# Interface mutations in a minibinder against bacterial shikimate kinase

The binder covered a surface of bacterial shikimate kinase made up of a loop rich in basic and nonpolar residues and of nearby helices bearing both hydrophobic and charged side chains.

Target sequence: MRIYLIGFMCSGKSTVGSLLSRSLNIPFYDVDEEVQKREGLSIPQIFEKKGEAYFRKLEFEVLKDLSEKENVVISTGGGLGANEEALNFMKSRGTTVFIDIPFEVFLERCKDSKERPLLKRPLDEIKNLFEERRKIYSKADIKVKGEKPPEEVVKEILLSLEGNALGG

Starting minibinder, 78 residues: QKKSYQTLEIEYEKEVNLEEIIDFFYFVKKIFPNISLTFYKDKEGYPVVIVEGEYDKSRVLEFILENQEQFFKEYRKR

Co-folded model of the target and the binder:
């Protein structure tokens, strides 16, 4: 059983991924964390020292390597989950779950993080980027409401997985 | 028009440190070398960055949103 969590930054992918992993008793991996472990560098350091093309290639290679595991929960960064080639790969290897949130919830959750600089504008351009990504994420097998508490999001995922197995 | 001349005006909330914004956008310029950067605080104290040049506006904005948090954690000062 392979489950892929995709969606916007601030959608709760890591928290939901950890809880889902415990509920299913299968390991959880985050692609960006595994990239950093493999390189011994942070993502900004990888961009600076090796470039964007190198990072994007490594990101997809790590996704492929993690996908060799038979039972796994994998979360991706917002960019990888919005890459159609990567999304099609994930759909061919397991079940993709889009953790959707309203744009207003995205702004609120990102605003609450002291480590994320708060952009006052351009909100219209950020919203356009958000909506373009939502179009791609919506091609996932399952869509859940990520504005709920993490435990409720996990219950929705489990219910949807059961529904897909029955006739899905 | 991914290569046309663009102007992107980015305004931050008042609590965001202008020095860290400057450091971050010079990192952005390493990735997108064709951008020109202008920094100031407006009369109400909001930090502002003007990003000008020939670039893909959506790609630069996406890069900013995806990377600024980790950069502020790890590339602070210097």
């Amino acid at each position: 059983m392979r489950i892929y969590l995709i969606g916007f930054m601030c959608s709760g992918k890591s928290t939901v991924g950890s809880l889902l992993s415990r509920s299913l008793n299968i390991p959880f991996y985050d692609v960006d964390e595994e990239v950093q472990k493999r390189e011994g560098l942070s993502i900004p350091q990888i961009f600076e020292k090796k470039g964007e093309a190198y990072f994007r290639k490594l990101e997809f290679e790590v996704l492929k390597d993690l996908s060799e595991k038979e039972n796994v929960v994998i979360s991706t960064g917002g960019g990888l989950g919005a890459n159609e080639e990567a999304l099609n790969f994930m759909k061919s290897r397991g079940t993709t779950v889009f953790i959707d949130i309203p744009f207003e919830v995205f702004l609120e959750r990102c605003k609450d993080s002291k480590e994320r600089p708060l952009l006052k504008r351009p909100l219209d351009e950020i919203k356009n980027l958000f909506e373009e990504r939502r179009k791609i994420y919506s091609k996932a097998d399952i869509k859940v409401k990520g504005e709920k508490p993490p435990e409720e999001v996990v219950k929705e995922i489990l219910l949807s997985l059961e529904g897909n197995a029955l006739g899905g | 028009q991914k290569k046309s001349y663009q102007t992107l005006e980015i305004e931050y909330e008042k609590e965001v440190n202008l020095e860290e914004i400057i450091d971050f956008f010079y990192f952005v310029k390493k990735i997108f070398p064709n951008i020109s950067l202008t920094f100031y605080k407006d009369k109400e104290g909001y930090p502002v960055v003007i990003v000008e040049g020939e670039y893909d506006k959506s790609r630069v904005l996406e890069f900013i949103l995806e990377n600024q948090e980790q950069f502020f954690k790890e590339y602070r000062k210097r």

All structures and binding outcomes described here were predicted computationally, not measured. Each variant was made from, and compared with, the best design so far, called the current lead.

## Variant 1: Q68E and F71W

With Q68E and F71W, predicted affinity improved. Both positions lay in the binder's second helix. Q68 had packed against target P117 and hydrogen-bonded to its backbone; E68 kept the packing and formed a salt bridge with target R116. W71 rested on target P44, which F71 had only grazed. Charge pairing, the larger ring or both may have helped, and the variant became the current lead.

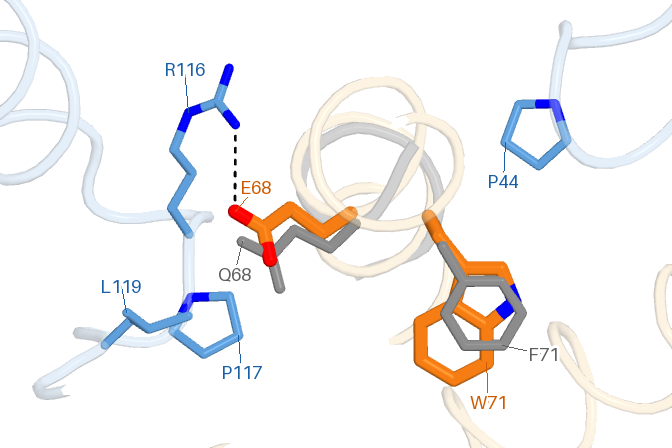
Q68E and F71W near target P44, R116, P117 and L119, with old side chains gray, new ones orange and target residues blue. Dashes in these pictures mark polar contacts in a single prediction; the discussion ignores those that don't recur across predictions.

## Variant 2: W71I and R76Y

Per the model, W71I with R76Y probably impaired recognition severely. The smaller I71 no longer reached target P44. Further along the second helix, R76 had formed a salt bridge with target E115 and hydrogen bonds to the backbone of K114 and E115, whereas uncharged Y76 found no lasting partner. Either loss could have mattered, and the lead was unchanged.

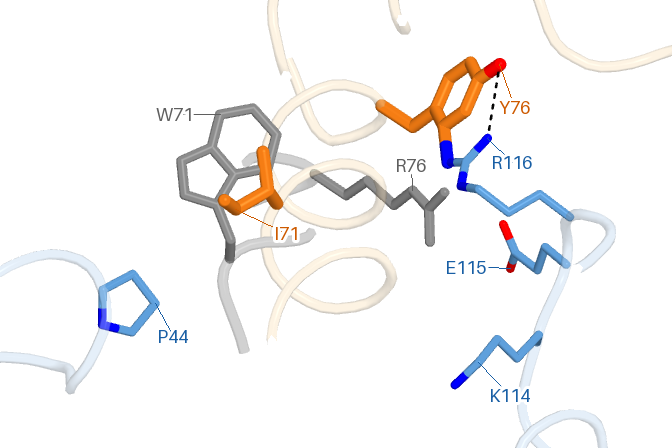
W71I and R76Y near target P44, K114, E115 and R116.

## Variant 3: E69F and F72N

For predicted binding, E69F with F72N was detrimental. Binder F69 lay against target E115 and R116 but could not reproduce the glutamate's salt bridge to R116 or hydrogen bond to S113. One helical turn away, polar N72 gave up the phenylalanine's contact with target P117. Neither mutation was kept.

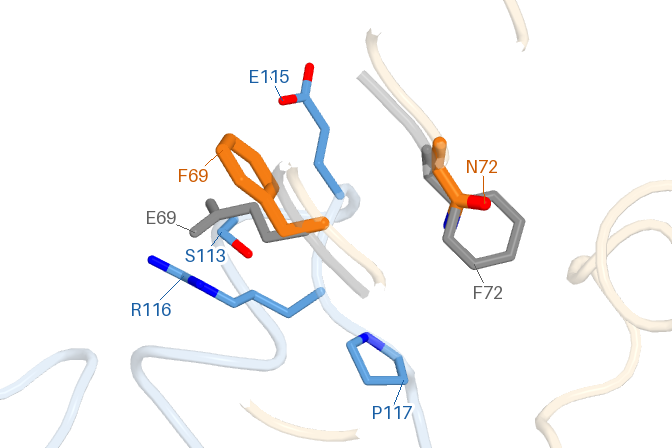
E69F and F72N beside target S113, E115, R116 and P117.

## Variant 4: E11H and E15H

After E11H and E15H, computed affinity worsened. In the binder's first strand, H11 preserved the backbone hydrogen bonds to target K120 and R121 but lost the salt bridges to both, and binder E9 also parted from R121. Loop residue E15 had only brushed target L118, and H15 made no steady contact. Lost charge pairing seemed the likelier cause, and the pair was dropped.

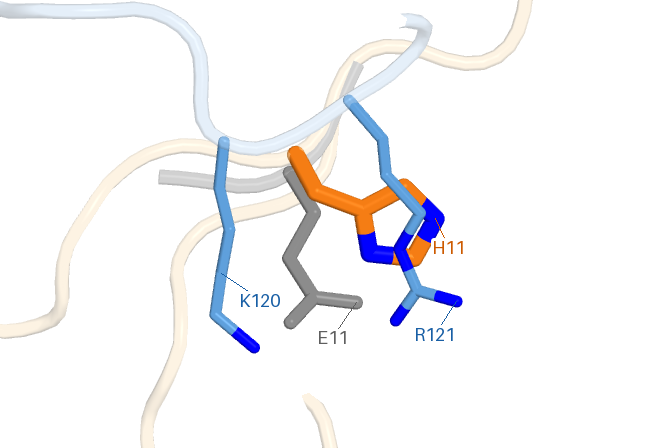
E11H beside target K120 and R121.

## Variant 5: F32K and E62G

The model indicated that F32K with E62G probably enhanced recognition. In a binder loop, K32 formed a salt bridge with target E52, where F32 had lacked a stable partner. In the second helix, G62 surrendered the glutamate's salt bridge to target R133 and most contact with L129, while nearby binder S58 gained a hydrogen bond to target E132. The new charge pair may have helped, or removing a side chain may have let the helix settle. This variant became the current lead.

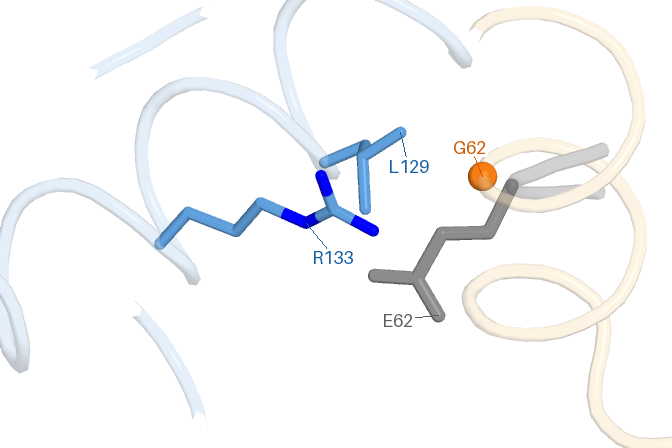
E62G beside target L129 and R133.

## Variant 6: V16F and E66L

As far as modelled binding went, V16F with E66L was unfavorable. Binder loop residue V16 had touched target P117 and L118, but the bulkier F16 touched only P117. In the second helix, E66 had contacted target M9, hydrogen-bonded to the G79 backbone and paired with R133. L66 exchanged these interactions for nonpolar packing against target F47 and F55. The two effects could not be separated, and the lead stood.

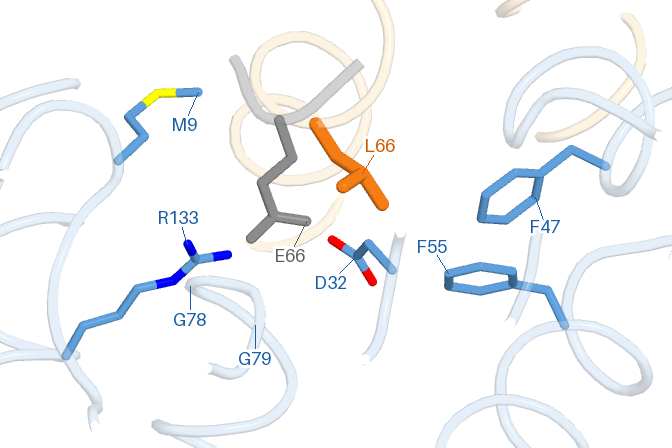
E66L among target M9, F47, F55, G79 and R133.

## Variant 7: E13D and E66L

With E13D and E66L, predicted affinity fell. L66 nestled against target I43, F47 and F55. In the binder loop, the shorter D13 retained the backbone hydrogen bond to target L118 and the packing against L118 and K120. Binder L65, however, lost its contact with target I126 and its backbone hydrogen bond to R116. Contacts at the mutated positions did not clearly explain the decline, and the variant was set aside.

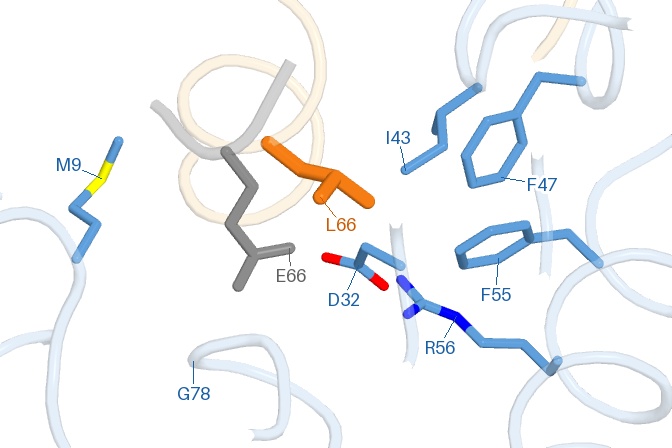
E66L among target M9, I43, F47, F55 and R56.

## Variant 8: K73Y and E74R

According to the model, K73Y with E74R probably weakened recognition greatly. Late in the second helix, Y73 lost the lysine's packing against target E115 and only skimmed K114, while R74 lost the glutamate's hydrogen bond to target S42. These polar residues may have secured the helix end to two separate target loops. The lead kept both original residues.

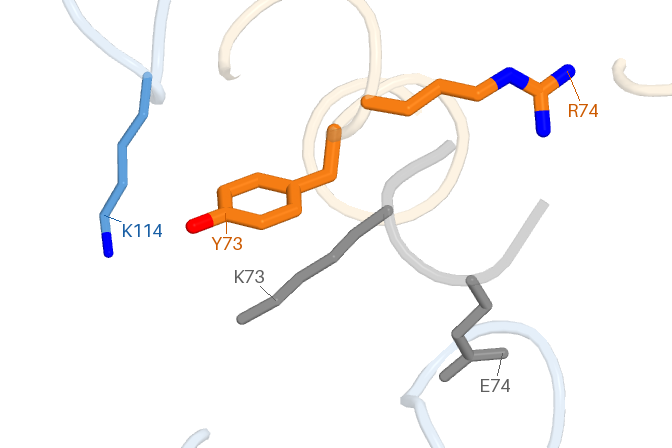
K73Y and E74R near target K114, with the old binder superimposed on the new pose.

## Variant 9: Y12F and E66L

In terms of predicted binding, Y12F with E66L was beneficial. In the first strand, F12 lacked the tyrosine hydroxyl and stayed on target P117 while leaving L119. Nearby, binder I10 moved from target L119 to L118 and L123. L66 again traded polar interactions for the hydrophobic patch of target I43, F47 and F55.

Because E66L had also appeared in two poorer variants, reaching that patch did not guarantee a gain. The accompanying mutation appeared to matter, perhaps through the way the strand met the target loop. Both mutations entered the current lead.

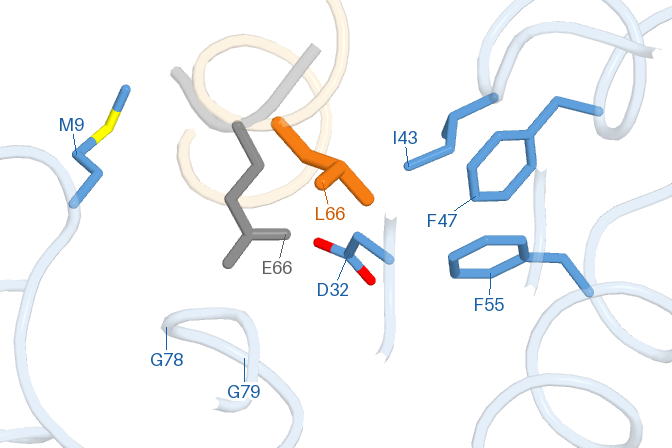
E66L among target M9, I43, F47, F55 and G79.

## Variant 10: I64L and F72V

After I64L and F72V, expected affinity dropped sharply, and the binder could not be placed with confidence. In the lead's second helix, I64 had packed against target L118, and F72 against target E115 and P117. Altered branching or loss of the ring may have spoiled this fit, but no reliable new contacts were available to check. The pair was discarded.

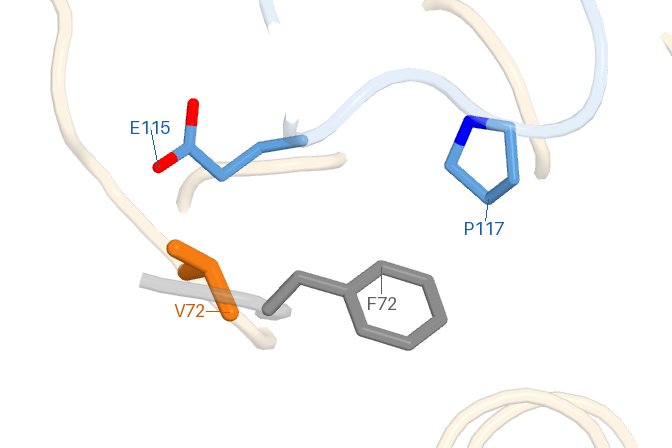
F72V, overlaid on the earlier pose, near target E115 and P117.

## Variant 11: F12M and E69A

Per the model, F12M with E69A probably damaged recognition badly, leaving no dependable binding arrangement. Flexible methionine replaced the strand's ring against target P117. Alanine removed the carboxylate that had engaged target S113 and R116. Both changes plausibly loosened the hold on the same target loop, and neither was retained.

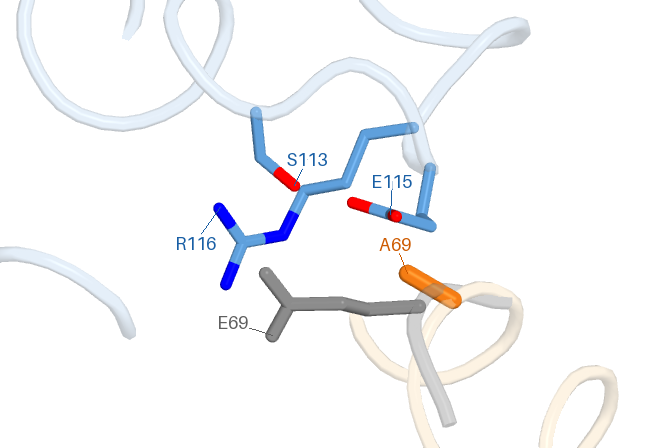
E69A, overlaid on the earlier pose, near target S113, E115 and R116.

## Variant 12: N67G and K73R

For computed binding, N67G with K73R was strongly detrimental. Binder N67 had packed against target P44 and F47; G67 made only glancing contacts, and the binder shifted. R73 stayed on target E115 and added a salt bridge to it. The glycine was therefore the more plausible cause, through lost packing or a less stable helix, although it was not tested alone. The lead was unchanged.

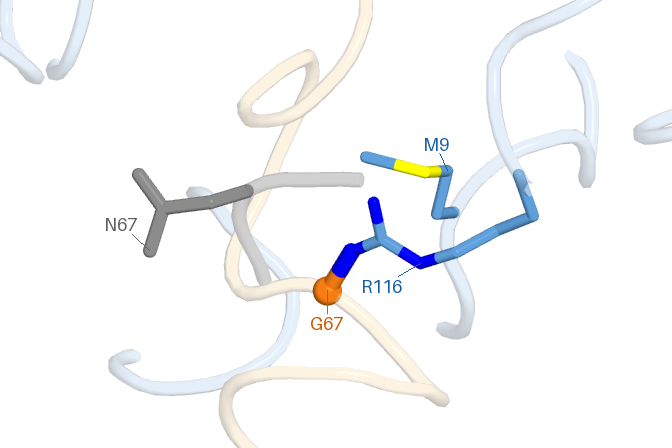
N67G near target M9 and R116, with the old binder superimposed on the new pose.

## Variant 13: Q70Y and W71Y

With Q70Y and W71Y, predicted affinity worsened markedly. Both tyrosines maintained contact with target P44, and Y70 exchanged target S42 for Q36 and I43. These local contacts did not account for so large a decline. Elsewhere, binder I64 left target L118 and binder E69 lost its hydrogen bond to target S113, suggesting a less well seated helix. The variant was not kept.

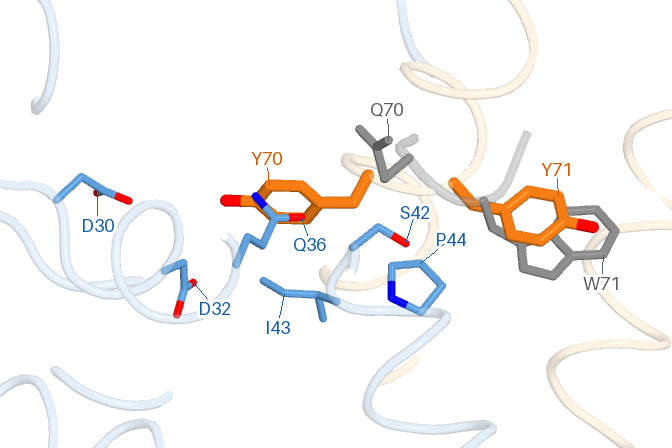
Q70Y and W71Y near target Q36, S42, I43 and P44.

## Variant 14: S58E and E68M

The model suggested that S58E with E68M probably impaired recognition greatly. Early in the second helix, E58 lost the serine's hydrogen bond to target E132 and brought a like charge near it. Binder M68 touched target P117 and L119 but gave up the glutamate's packing against R116 and L118 and its hydrogen bond to the L118 backbone. Either missing hydrogen bond could have contributed, and the lead stood.

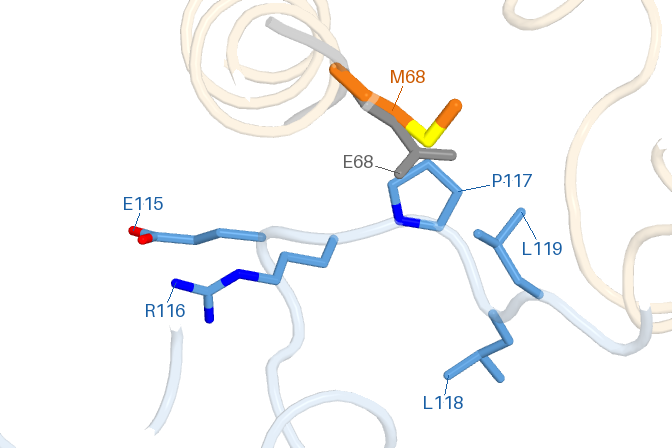
E68M beside target residues E115 through L119.

## Variant 15: V16I and E68D

As far as predicted binding went, V16I with E68D was highly unfavorable, and no trustworthy placement emerged. Isoleucine added bulk where binder V16 had met target P117. Aspartate preserved the charge of binder E68 but may have been too short to reach the target L118 backbone. Neither mutation was carried forward.

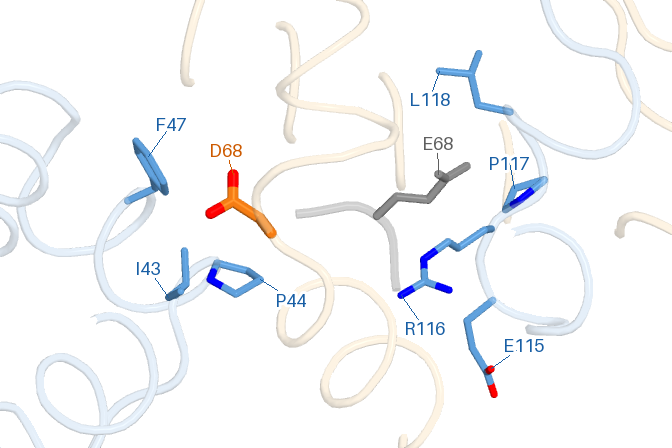
E68D, overlaid on the earlier pose, near target R116, P117 and L118.

## Variant 16: Y46W and E69W

After Y46W and E69W, modelled affinity fell steeply, and the binder's position became uncertain. Y46, in the third strand, had rested against target R121, and binder E69 had bonded to target S113 and R116. Tryptophan enlarged both side chains and removed the charge at position 69, so crowding or lost polar pairing was possible. The pair was dropped.

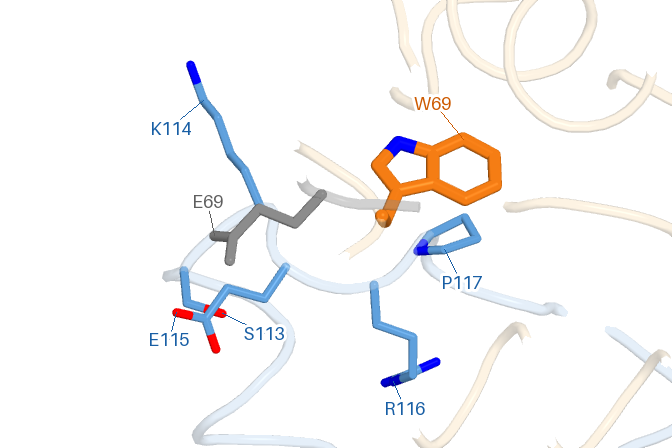
E69W beside target residues S113 through P117.

## Variant 17: L61V and E69D

Per the model, L61V with E69D probably harmed recognition severely. Both helix side chains became shorter, and the binder shifted. V61 contacted target I126 instead of E125, while D69 held none of the glutamate's contacts with target S113, E115 and R116. This suggested that position 69 needed reach as well as charge. The lead was unchanged.

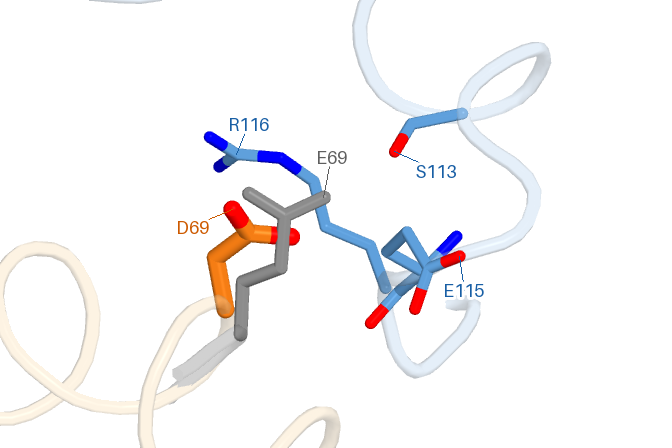
E69D near target S113, E115 and R116.

## The design carrying Y12F, F32K, E62G, E66L, Q68E and F71W

Variant 9 was the best overall, with a confidently modelled interface and far better predicted binding than the starting design.

Final sequence: QKKSYQTLEIEFEKEVNLEEIIDFFYFVKKIKPNISLTFYKDKEGYPVVIVEGEYDKSRVLGFILLNEEQWFKEYRKR

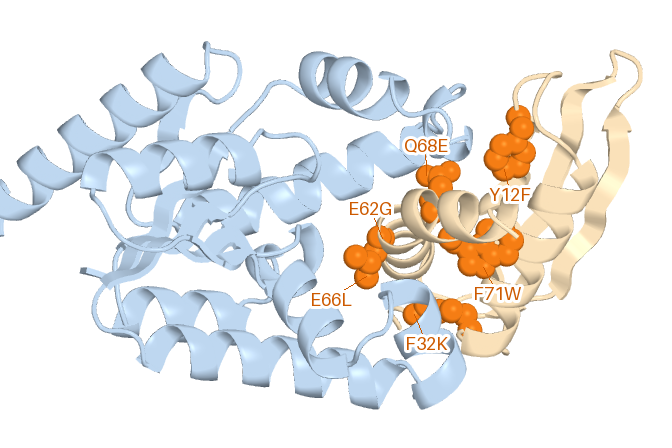
The final complex, with the target pale blue, the binder pale orange and side chains that differ from the start as orange spheres.

## What the predictions favored

Because mutations came in pairs, preferences at single positions remained inferences. The predictions chiefly favored a close fit to the target loop from S113 to R121. Glutamates at binder positions 68 and 69 supplied its polar partners, and E11 paired with target R121. Nonpolar binder residues F12, V16, I21 and F72 surrounded target P117, while I10, I64 and L65 covered target L118.

On the neighboring target surface, the favored binder placed tryptophan at 71 and asparagine at 67 against P44, and, in combination with F12, leucine at 66 against I43, F47 and F55. Around the edge, binder K32, S58 and E74 made polar contacts with target E52, E132 and S42, respectively.

The predictions argued against shortening or neutralizing binder E68 and E69, neutralizing E11, shrinking W71 or F72, and replacing K73 or R76 with tyrosine. Glycine was accommodated at position 62 but accompanied a large loss at 67, and even conservative pairs of mutations fared poorly where they altered the fit around target P117 and L118.